# Side-chain substitutions in a nanobody designed against a RelE/ParE family toxin

The target is a RelE/ParE family toxin from a type II toxin-antitoxin system.

Target sequence: MKTVVETENFEKKSNKIWTESEKEDFITWIAVRYKDGDVISGAQGVRKVRWRQGHSGKSGGVRVIYFNYLDDGEVWLLDIYPKNQQDNIKPTDAKKLKGDAK

Starting nanobody, numbered sequentially along the chain: QVKLEESGGGLVQAGGSLRLSCAASGSISRLNLVGWFRQAPGKEREFVADILSLTGLTYYADSVKGRFTIYRDNYKNTVYLQMNSLKPEDTAVYYCNAVDLRLNRQYWGQGTQVTVSS

The predicted pose of the binder on its target:
Amino acid sequence: MKTVVETENFEKKSNKIWTESEKEDFITWIAVRYKDGDVISGAQGVRKVRWRQGHSGKSGGVRVIYFNYLDDGEVWLLDIYPKNQQDNIKPTDAKKLKGDAK
Amino acid sequence: QVKLEESGGGLVQAGGSLRLSCAASGSISRLNLVGWFRQAPGKEREFVADILSLTGLTYYADSVKGRFTIYRDNYKNTVYLQMNSLKPEDTAVYYCNAVDLRLNRQYWGQGTQVTVSS
């Protein structure tokens, strides 16, 4: 089970998008399911995963951008956005998020 | 410490149904995530389904979507896996898994055998 680390960017954005319960459920899930997200080609191992927004009853869902640091036992949550605001993230932007997180 | 006990496994013909149960010794509502994995001989343990405690959202492996349903009964302190339209490929030991985020712990049951004959 991985330790989940929120970047400041993720914390600020997720607090506007999720209830506390929705966020806790996602953190629990990604701590054990971090391998299920899609690898973003050309982004040095950065992954994306689609997550349903069940509390509000809305069907839109969100995308979460994250990275699994193999040596540290950590999963870093880099970004979150509603699916209807943004199509696929560019690989260069995903790499920048990972670089800026450290 | 939580103990998980699986039951409901057995031998069934293809096309049949089984319902697996995962009973927890502590309150199941304290467990953030409860789910099912399975392992066939010579294969890695694979995810089947899980249910999240706070929102009740469920997630399924593609291989079982539409055939299996996970649900929770807080009154009986149990999570169920209803398995319909069973196939020989579903033959495996099925394990209950639970996650307690506050204690940073996972719990595993001992497993229950499901065998689907053609």

All structures and binding effects here, however plausible, are computed rather than measured.

## Candidate 1: L33Q/D50N/R105V

In the starting nanobody, Leu33 of CDR1 rests against target Thr28, Asp50 of CDR2 forms a salt bridge with target Arg33, and Arg105 of CDR3 grazes target Met1. Replacing them with glutamine, asparagine and valine reduces predicted binding.

No reliable bound structure emerges. Neutralizing the aspartate or making the leucine site polar could each be costly, but the effects cannot be separated. The starting design remains the current lead.

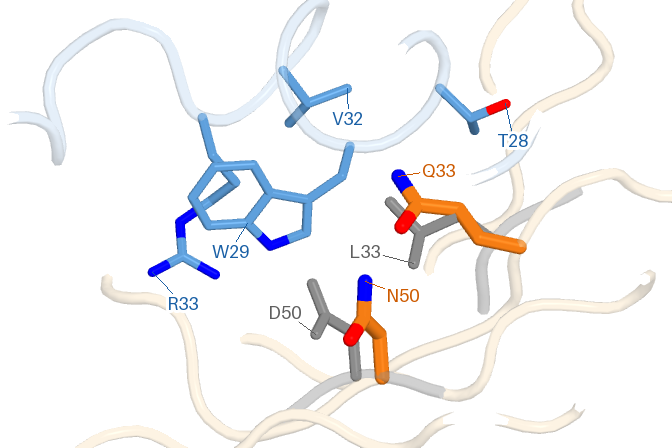
Binder substitutions L33Q/D50N, with old side chains in gray, new ones in orange, and target Thr28, Trp29, Val32 and Arg33 in blue. These views use one predicted model apiece and draw its polar contacts as dashes; a bond that most other predictions lack is treated as absent in the text.

## Candidate 2: L33R

Binder Leu33, next to target Thr28, now changes alone, to arginine. This is predicted to impair binding and is not kept.

The new contacts are uncertain. A positive charge may be unwelcome on a stretch of target helix that carries hydrophobic Trp29 and its own positive residue, Arg33.

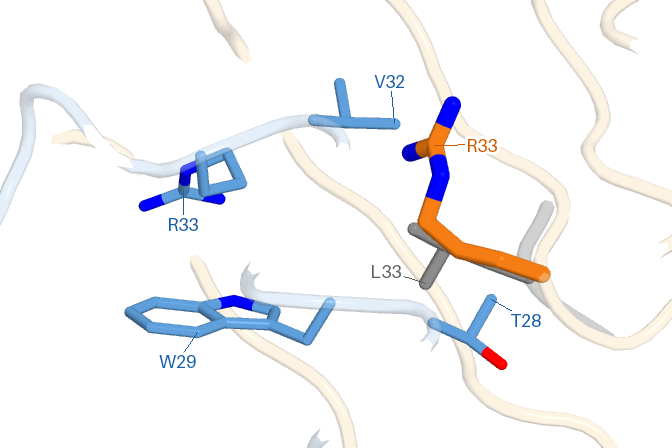
L33R beside target Thr28, Trp29, Val32 and Arg33.

## Candidate 3: L52W

Tryptophan replaces CDR2 Leu52, which lies against target Asp25 and Trp51. Predicted binding is reduced, so leucine stays.

The nanobody cannot be placed with confidence, but a reasonable guess is that the rigid indole needs more room than this site offers.

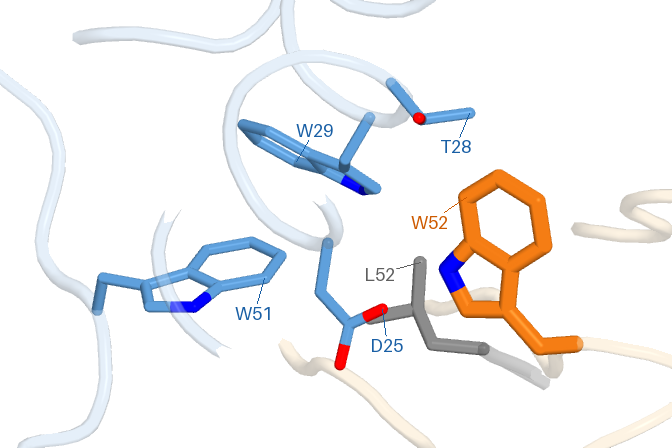
L52W with target Asp25, Thr28, Trp29 and Trp51.

## Candidate 4: L57N/Q106L

CDR2 Leu57 contacts target loop residues Arg52 and Gly54, while CDR3 Gln106 meets target Met1 and Val32. With asparagine and leucine in their places, predicted binding is essentially unchanged, and the current lead stands.

Binder Asn57 hydrogen-bonds to the backbone of target Arg52, whereas Leu106 only skims the glutamine's former partners. Elsewhere, binder Leu101 settles on target Thr28 and framework Phe47 leaves target Arg33. These gains and losses may cancel.

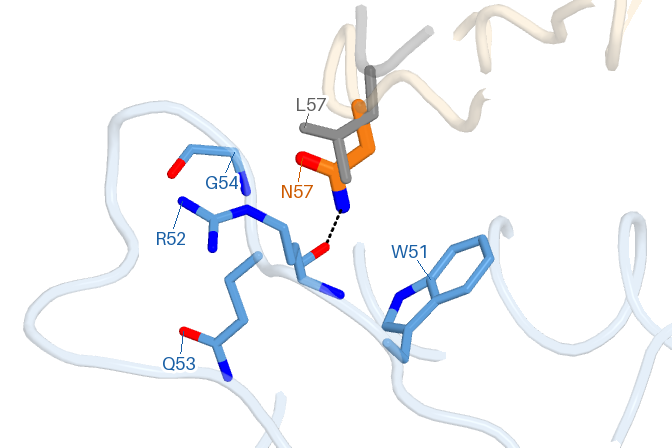
L57N near target Trp51, Arg52, Gln53 and Gly54.

## Candidate 5: V99R

CDR3 Val99, nestled among target Met1, Thr28 and Val32, becomes arginine. The substitution is predicted to impair binding and is dropped.

There is no trustworthy structure to inspect. This largely nonpolar patch probably suits a compact hydrophobic group better than a long, charged one that must shed water to enter.

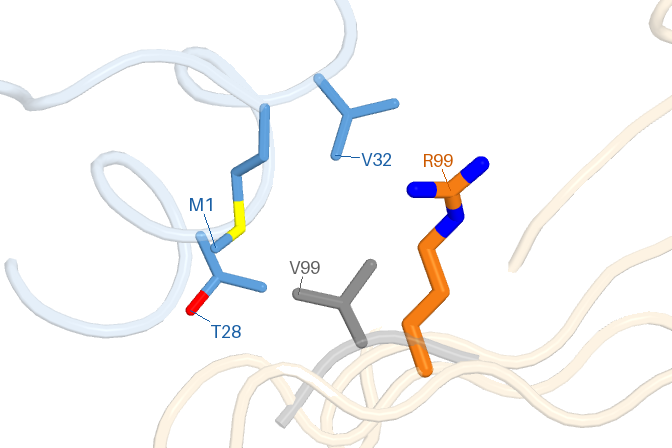
V99R among target Met1, Thr28 and Val32.

## Candidate 6: T55N/V99I/Q106L

CDR2 Thr55 touches target Glu22 and holds target Asp25 through both backbone and side-chain hydrogen bonds. It becomes asparagine, while binder Val99 and Gln106, which share target Met1 and Val32, become isoleucine and leucine. Predicted binding is reduced, and none is adopted.

The bound arrangement is unclear. Losing the threonine hydroxyl is one possible cause, although crowding by isoleucine could also contribute.

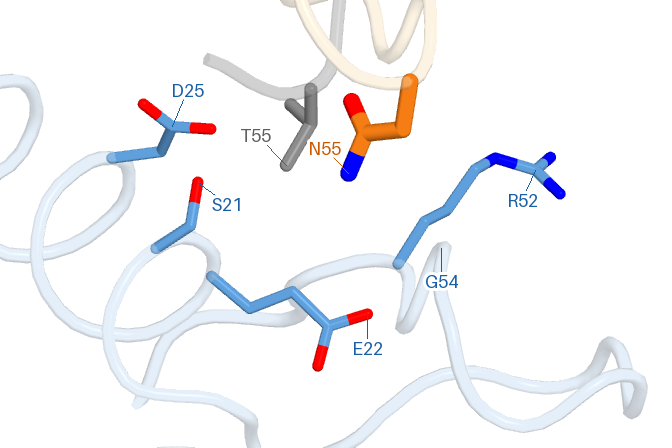
T55N with target Ser21, Glu22, Asp25, Arg52 and Gly54.

## Candidate 7: L101F

CDR3 Leu101 makes only glancing contact with target Met1, Glu24, Ile27 and Thr28. Phenylalanine here leaves predicted binding about the same and is not retained.

The ring lies against target Ile27 and Thr28, and binder Asn104 closes on target Met1. Extra hydrophobic contact at this spot apparently adds little.

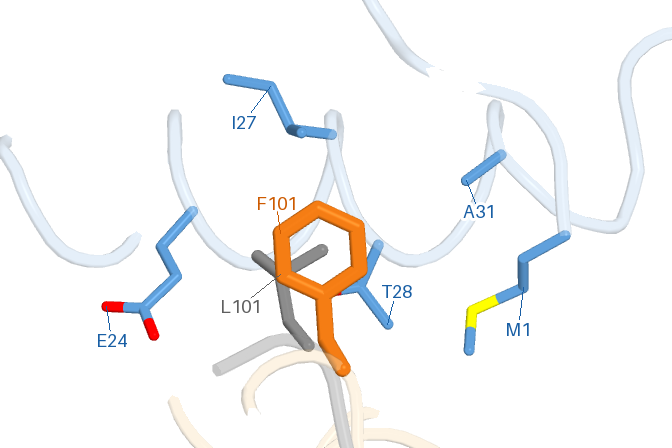
L101F beside target Met1, Glu24, Ile27 and Thr28.

## Candidate 8: N104W

Tryptophan replaces CDR3 Asn104, which just brushes target Met1. Predicted binding is effectively unchanged, so the current lead is kept.

The indole spreads over target Met1, Lys2 and Thr3. Binder Asn97 gains a hydrogen bond to target Arg33 and binder Leu101 meets target Thr28, but binder Phe47 and Leu57 lose touch with target Arg33 and Gly54, respectively. The large ring seems mainly to redistribute contact.

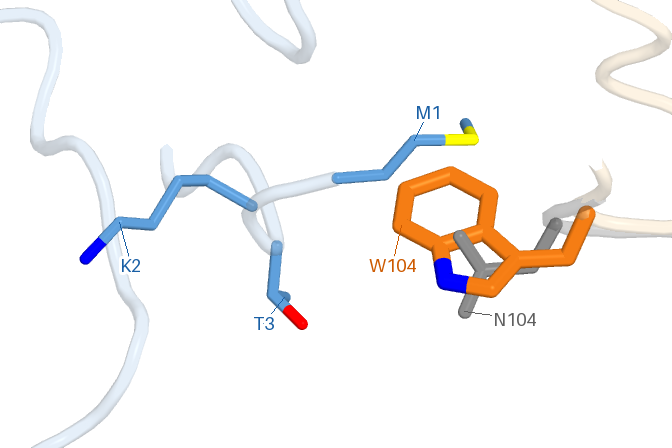
N104W alongside target Met1, Lys2 and Thr3.

## Candidate 9: Q106E

Binder Gln106, in contact with target Met1 and Val32, becomes glutamate, similar in shape but negatively charged. Predicted binding is improved, making this the current lead.

Glu106 keeps the contact with target Val32 and forms a salt bridge with target Arg33, which also gains a hydrogen bond from binder Asn97. That hydrogen bond appears with N104W too, without net benefit, so the charge pair is the likelier explanation.

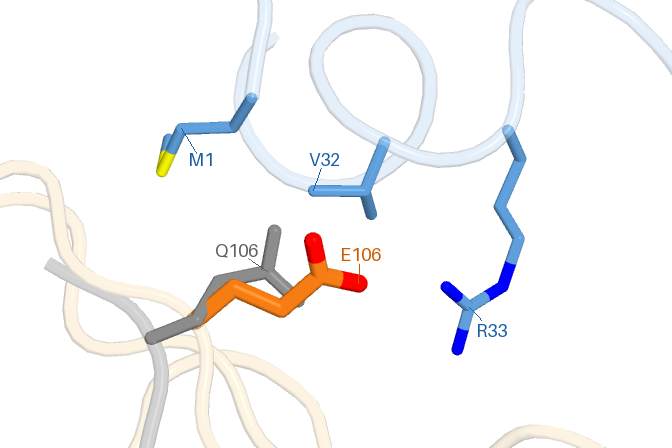
Q106E with target Met1, Val32 and Arg33.

## Candidate 10: L54G/Y59F/L101V

In the current lead, CDR2 Leu54 covers target Ser21, Glu24 and Asp25, and its backbone hydrogen-bonds to Asp25. CDR2 Tyr59 lies on target Trp51 and Arg52, and binder Leu101 on target Glu24. Changing them to glycine, phenylalanine and valine makes no clear difference to predicted binding, and the set is not carried forward.

Binder Gly54 preserves the backbone bond, Phe59 contacts target Trp29 and Trp51, and Val101 meets target Thr28. Hydrogen bonds from binder Asp50 to target Trp29 and from binder Asn97 to target Arg33 disappear. Position 54 may matter chiefly for its backbone.

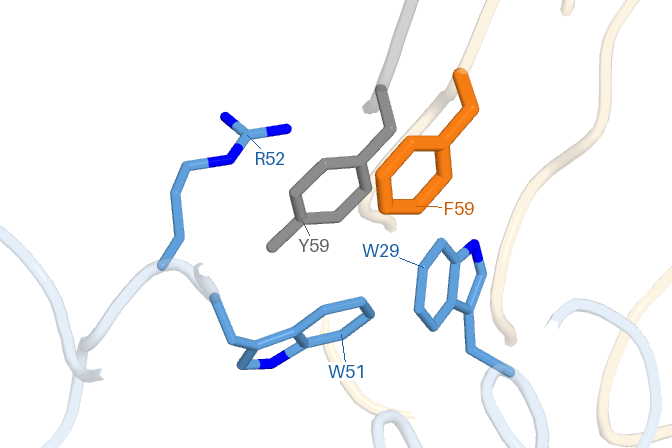
Y59F near target Trp29, Trp51 and Arg52.

## Candidate 11: L33V/Y59A

Two binder side chains shrink: Leu33, now against target Trp29, to valine, and Tyr59, against target Trp51 and Arg52, to alanine. Predicted binding is sharply reduced, and the pair is discarded.

No dependable complex is obtained. Both substitutions probably strip packing from the target's tryptophans, though this candidate cannot apportion the loss.

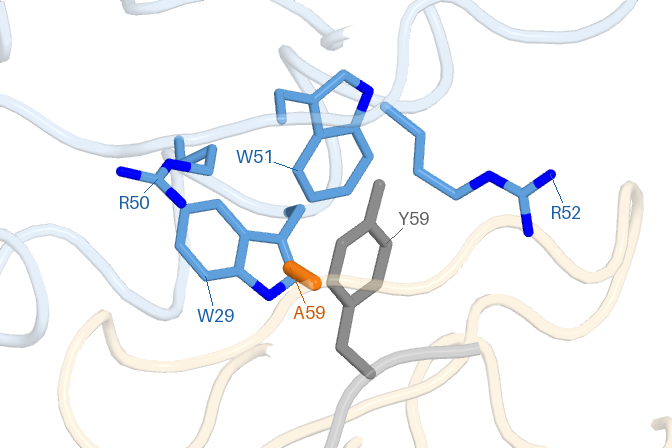
Y59A with target Trp29, Arg50, Trp51 and Arg52.

## Candidate 12: L101R

Binder Leu101, which sits against target Glu24, becomes arginine. This is predicted to improve binding, and it joins Q106E in the current lead.

Arg101 rests on target Thr28, but so do phenylalanine and valine at this position, so that contact does not explain the gain. Attraction to the acidic target helix around Glu24 is plausible, although no salt bridge is modelled.

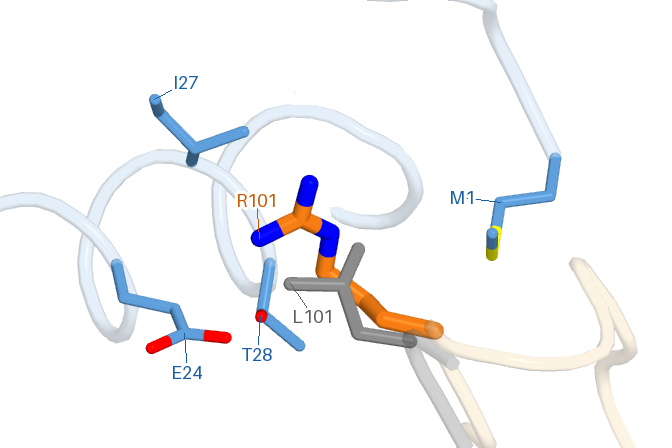
L101R beside target Met1, Glu24, Ile27 and Thr28.

## Candidate 13: T55R

Arginine replaces binder Thr55, which touches target Ser21 and Glu22 and hydrogen-bonds to target Asp25 through backbone and hydroxyl. The result is a large reduction in predicted binding, so threonine stays.

Arg55 forms a salt bridge with target Glu22 and a hydrogen bond to the backbone of target Gln53. However, the threonine's bonds to Asp25 vanish, and binder Leu54 loses both its backbone bond to Asp25 and its contact with Ser21. An added charge pair apparently cannot repay the loss of this network.

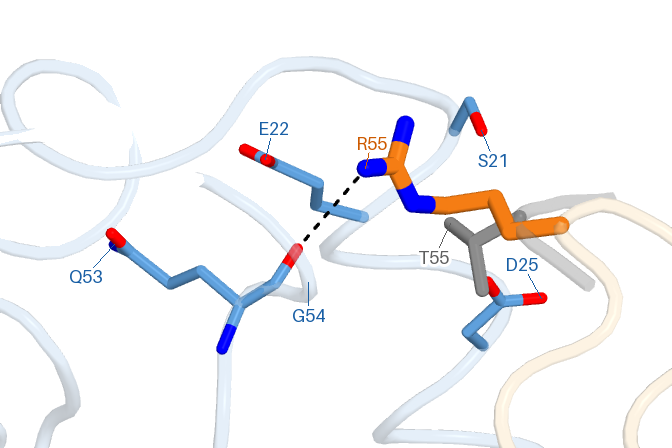
T55R with target Ser21, Glu22, Asp25 and Gln53.

## Candidate 14: L52V

Binder Leu52, spanning target Asp25, Trp29 and Trp51, is shortened to valine. Predicted binding is reduced, and the current lead holds.

Val52 reaches only Asp25, and binder Glu106 slips off target Val32. Since tryptophan also impairs predicted binding here, the site seems to need an intermediate size, long enough to reach the aromatic rings without crowding them.

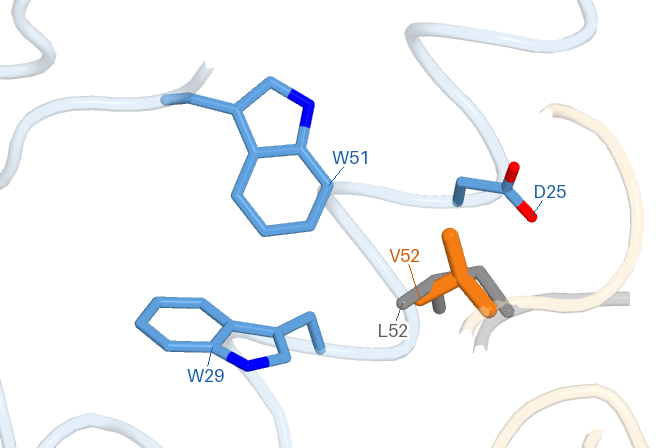
L52V facing target Asp25, Trp29 and Trp51.

## Candidate 15: T55Y

Tyrosine takes the place of binder Thr55, which sits by target Ser21 and Glu22 and bonds to target Asp25. It is predicted to impair binding severely and is rejected.

The geometry cannot be established. Tyrosine also has a hydroxyl, but at the far end of a ring, presumably too distant from the backbone to share the same carboxylate.

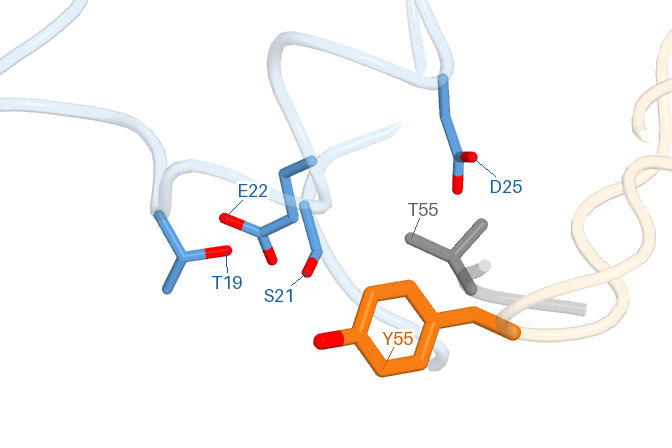
T55Y near target Thr19, Ser21, Glu22 and Asp25.

## Candidate 16: L33M/N104H

Binder Leu33, against target Trp29, becomes methionine, and binder Asn104, against target Met1, becomes histidine. Together they improve predicted binding, and both enter the current lead.

Binder Met33 reaches target Trp29 and Arg33, while His104 touches target Met1 and hydrogen-bonds to its backbone. Binder Arg101 adds a bond to the backbone of target Glu24. In exchange, binder Asp50 and Leu52 lose their links to target Trp29, and Glu106 its contact with target Val32. Methionine's flexible reach, histidine's hydrogen bond, or both may be responsible.

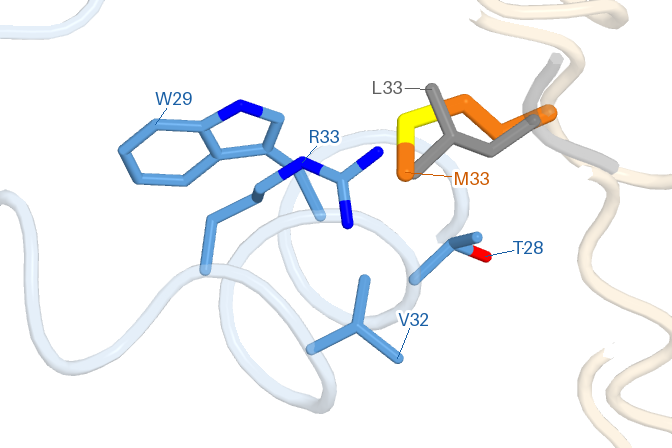
L33M alongside target Thr28, Trp29, Val32 and Arg33.

## Candidate 17: L54G/L57N/D100S

Binder Leu54 lies over target Ser21, Glu24 and Asp25, binder Leu57 touches target Trp51, and CDR3 Asp100 grazes target Met1. They become glycine, asparagine and serine. Predicted binding is improved, and the current lead takes all three.

The backbone of binder Gly54 now hydrogen-bonds to target Ser21 as well as Asp25, while Asn57 and Ser100 hardly engage the target. Binder Asp50 switches its salt bridge from target Arg33 to Arg52, and binder His104 and Glu106 pick up target Thr3 and Val32, respectively. Binder Met33 loses target Arg33, and Leu52 loses target Trp51. Glycine may let the loop fit closer to the helix, but L54G and L57N each also occur in neutral combinations and D100S is never tested alone, so the credit remains unassigned.

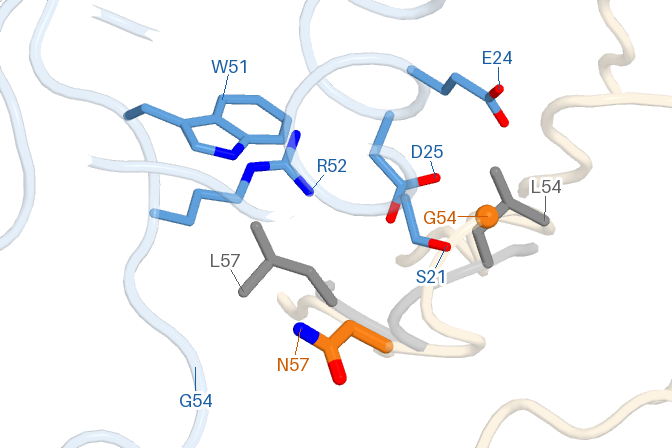
L54G/L57N with target Ser21, Glu24, Asp25, Trp51, Arg52 and Gly54.

## Candidate 18: M33V

Binder Met33, resting on target Trp29, changes to valine. Predicted binding is greatly reduced, so methionine remains.

No convincing bound structure results. Short, beta-branched valine probably cannot reach the tryptophan as leucine and methionine do, which would also fit the outcome of L33V/Y59A.

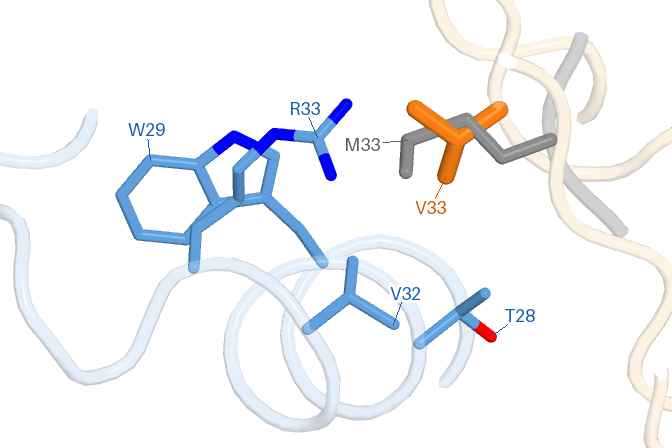
M33V beside target Thr28, Trp29, Val32 and Arg33.

## Candidate 19: M33E/L52F/G54A

Binder Met33 contacts target Trp29, binder Leu52 contacts target Asp25, and binder Gly54 bonds through its backbone to target Ser21 and Asp25. Substituting glutamate, phenylalanine and alanine is predicted to impair binding strongly, and none is kept.

Glu33 forms salt bridges with target Arg33 and Arg52, Phe52 spreads across target Asp25, Thr28, Trp29 and Trp51, and binder Tyr59 meets target Gln53. Yet Ala54 loses glycine's hydrogen bonds, and binder Thr55 loses its backbone bond to Asp25. As with T55R, new contacts seem unable to offset a disturbed CDR2 backbone, though no single substitution can be blamed.

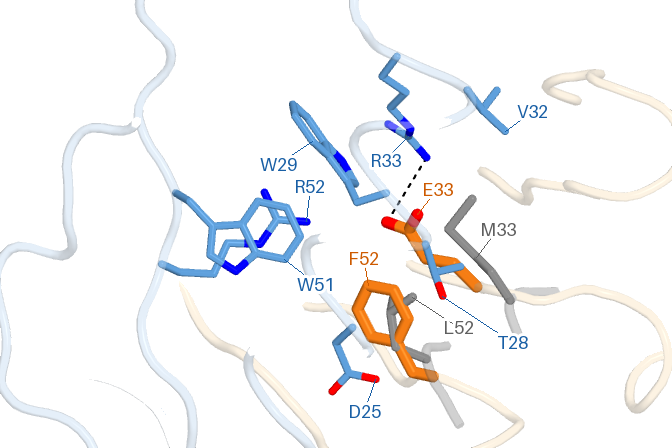
M33E/L52F among target Asp25, Trp29, Arg33, Trp51 and Arg52.

## The resulting design: L33M/L54G/L57N/D100S/L101R/N104H/Q106E

Candidate 17 is the best overall, with a confidently modelled interface and predicted binding far better than that of the starting nanobody.

Its sequence: QVKLEESGGGLVQAGGSLRLSCAASGSISRLNMVGWFRQAPGKEREFVADILSGTGNTYYADSVKGRFTIYRDNYKNTVYLQMNSLKPEDTAVYYCNAVSRRLHREYWGQGTQVTVSS

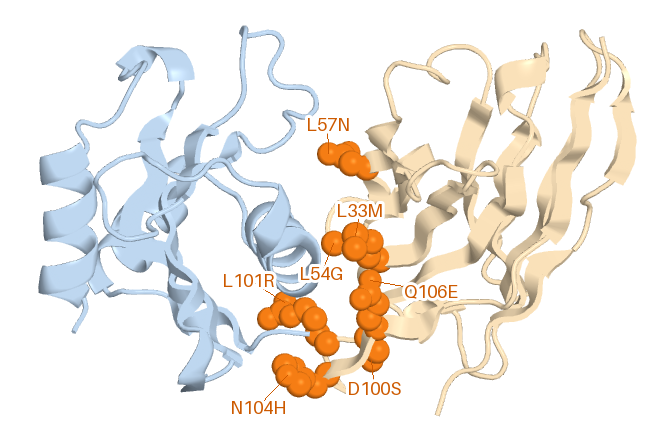
The whole complex, with the target pale blue, the binder pale orange, and side chains that differ from the start as orange spheres.

## What this target wants from a binder

The predictions favor a CDR2 loop that hydrogen-bonds closely to target Ser21 and Asp25, with threonine at binder position 55 and an undisturbed backbone at 54, where glycine serves. They also favor medium-sized hydrophobic groups along the same target helix: methionine or leucine at binder position 33 for Trp29, leucine at 52 beside Asp25, and valine at 99 between Thr28 and Val32.

Charge is predicted to help at particular sites. Binder Glu106 pairs with target Arg33, binder Asp50 with target Arg52, and binder Arg101 lies near the acidic part of the helix. Binder His104 engages the target's N-terminus and Tyr59 covers target Arg52, although their separate contributions are untested.

The predictions disfavor arginine at binder positions 33, 55 and 99, valine at 33 and 52, tryptophan at 52 and tyrosine at 55. They particularly argue against gaining salt bridges at the expense of the hydrogen bonds to target Asp25.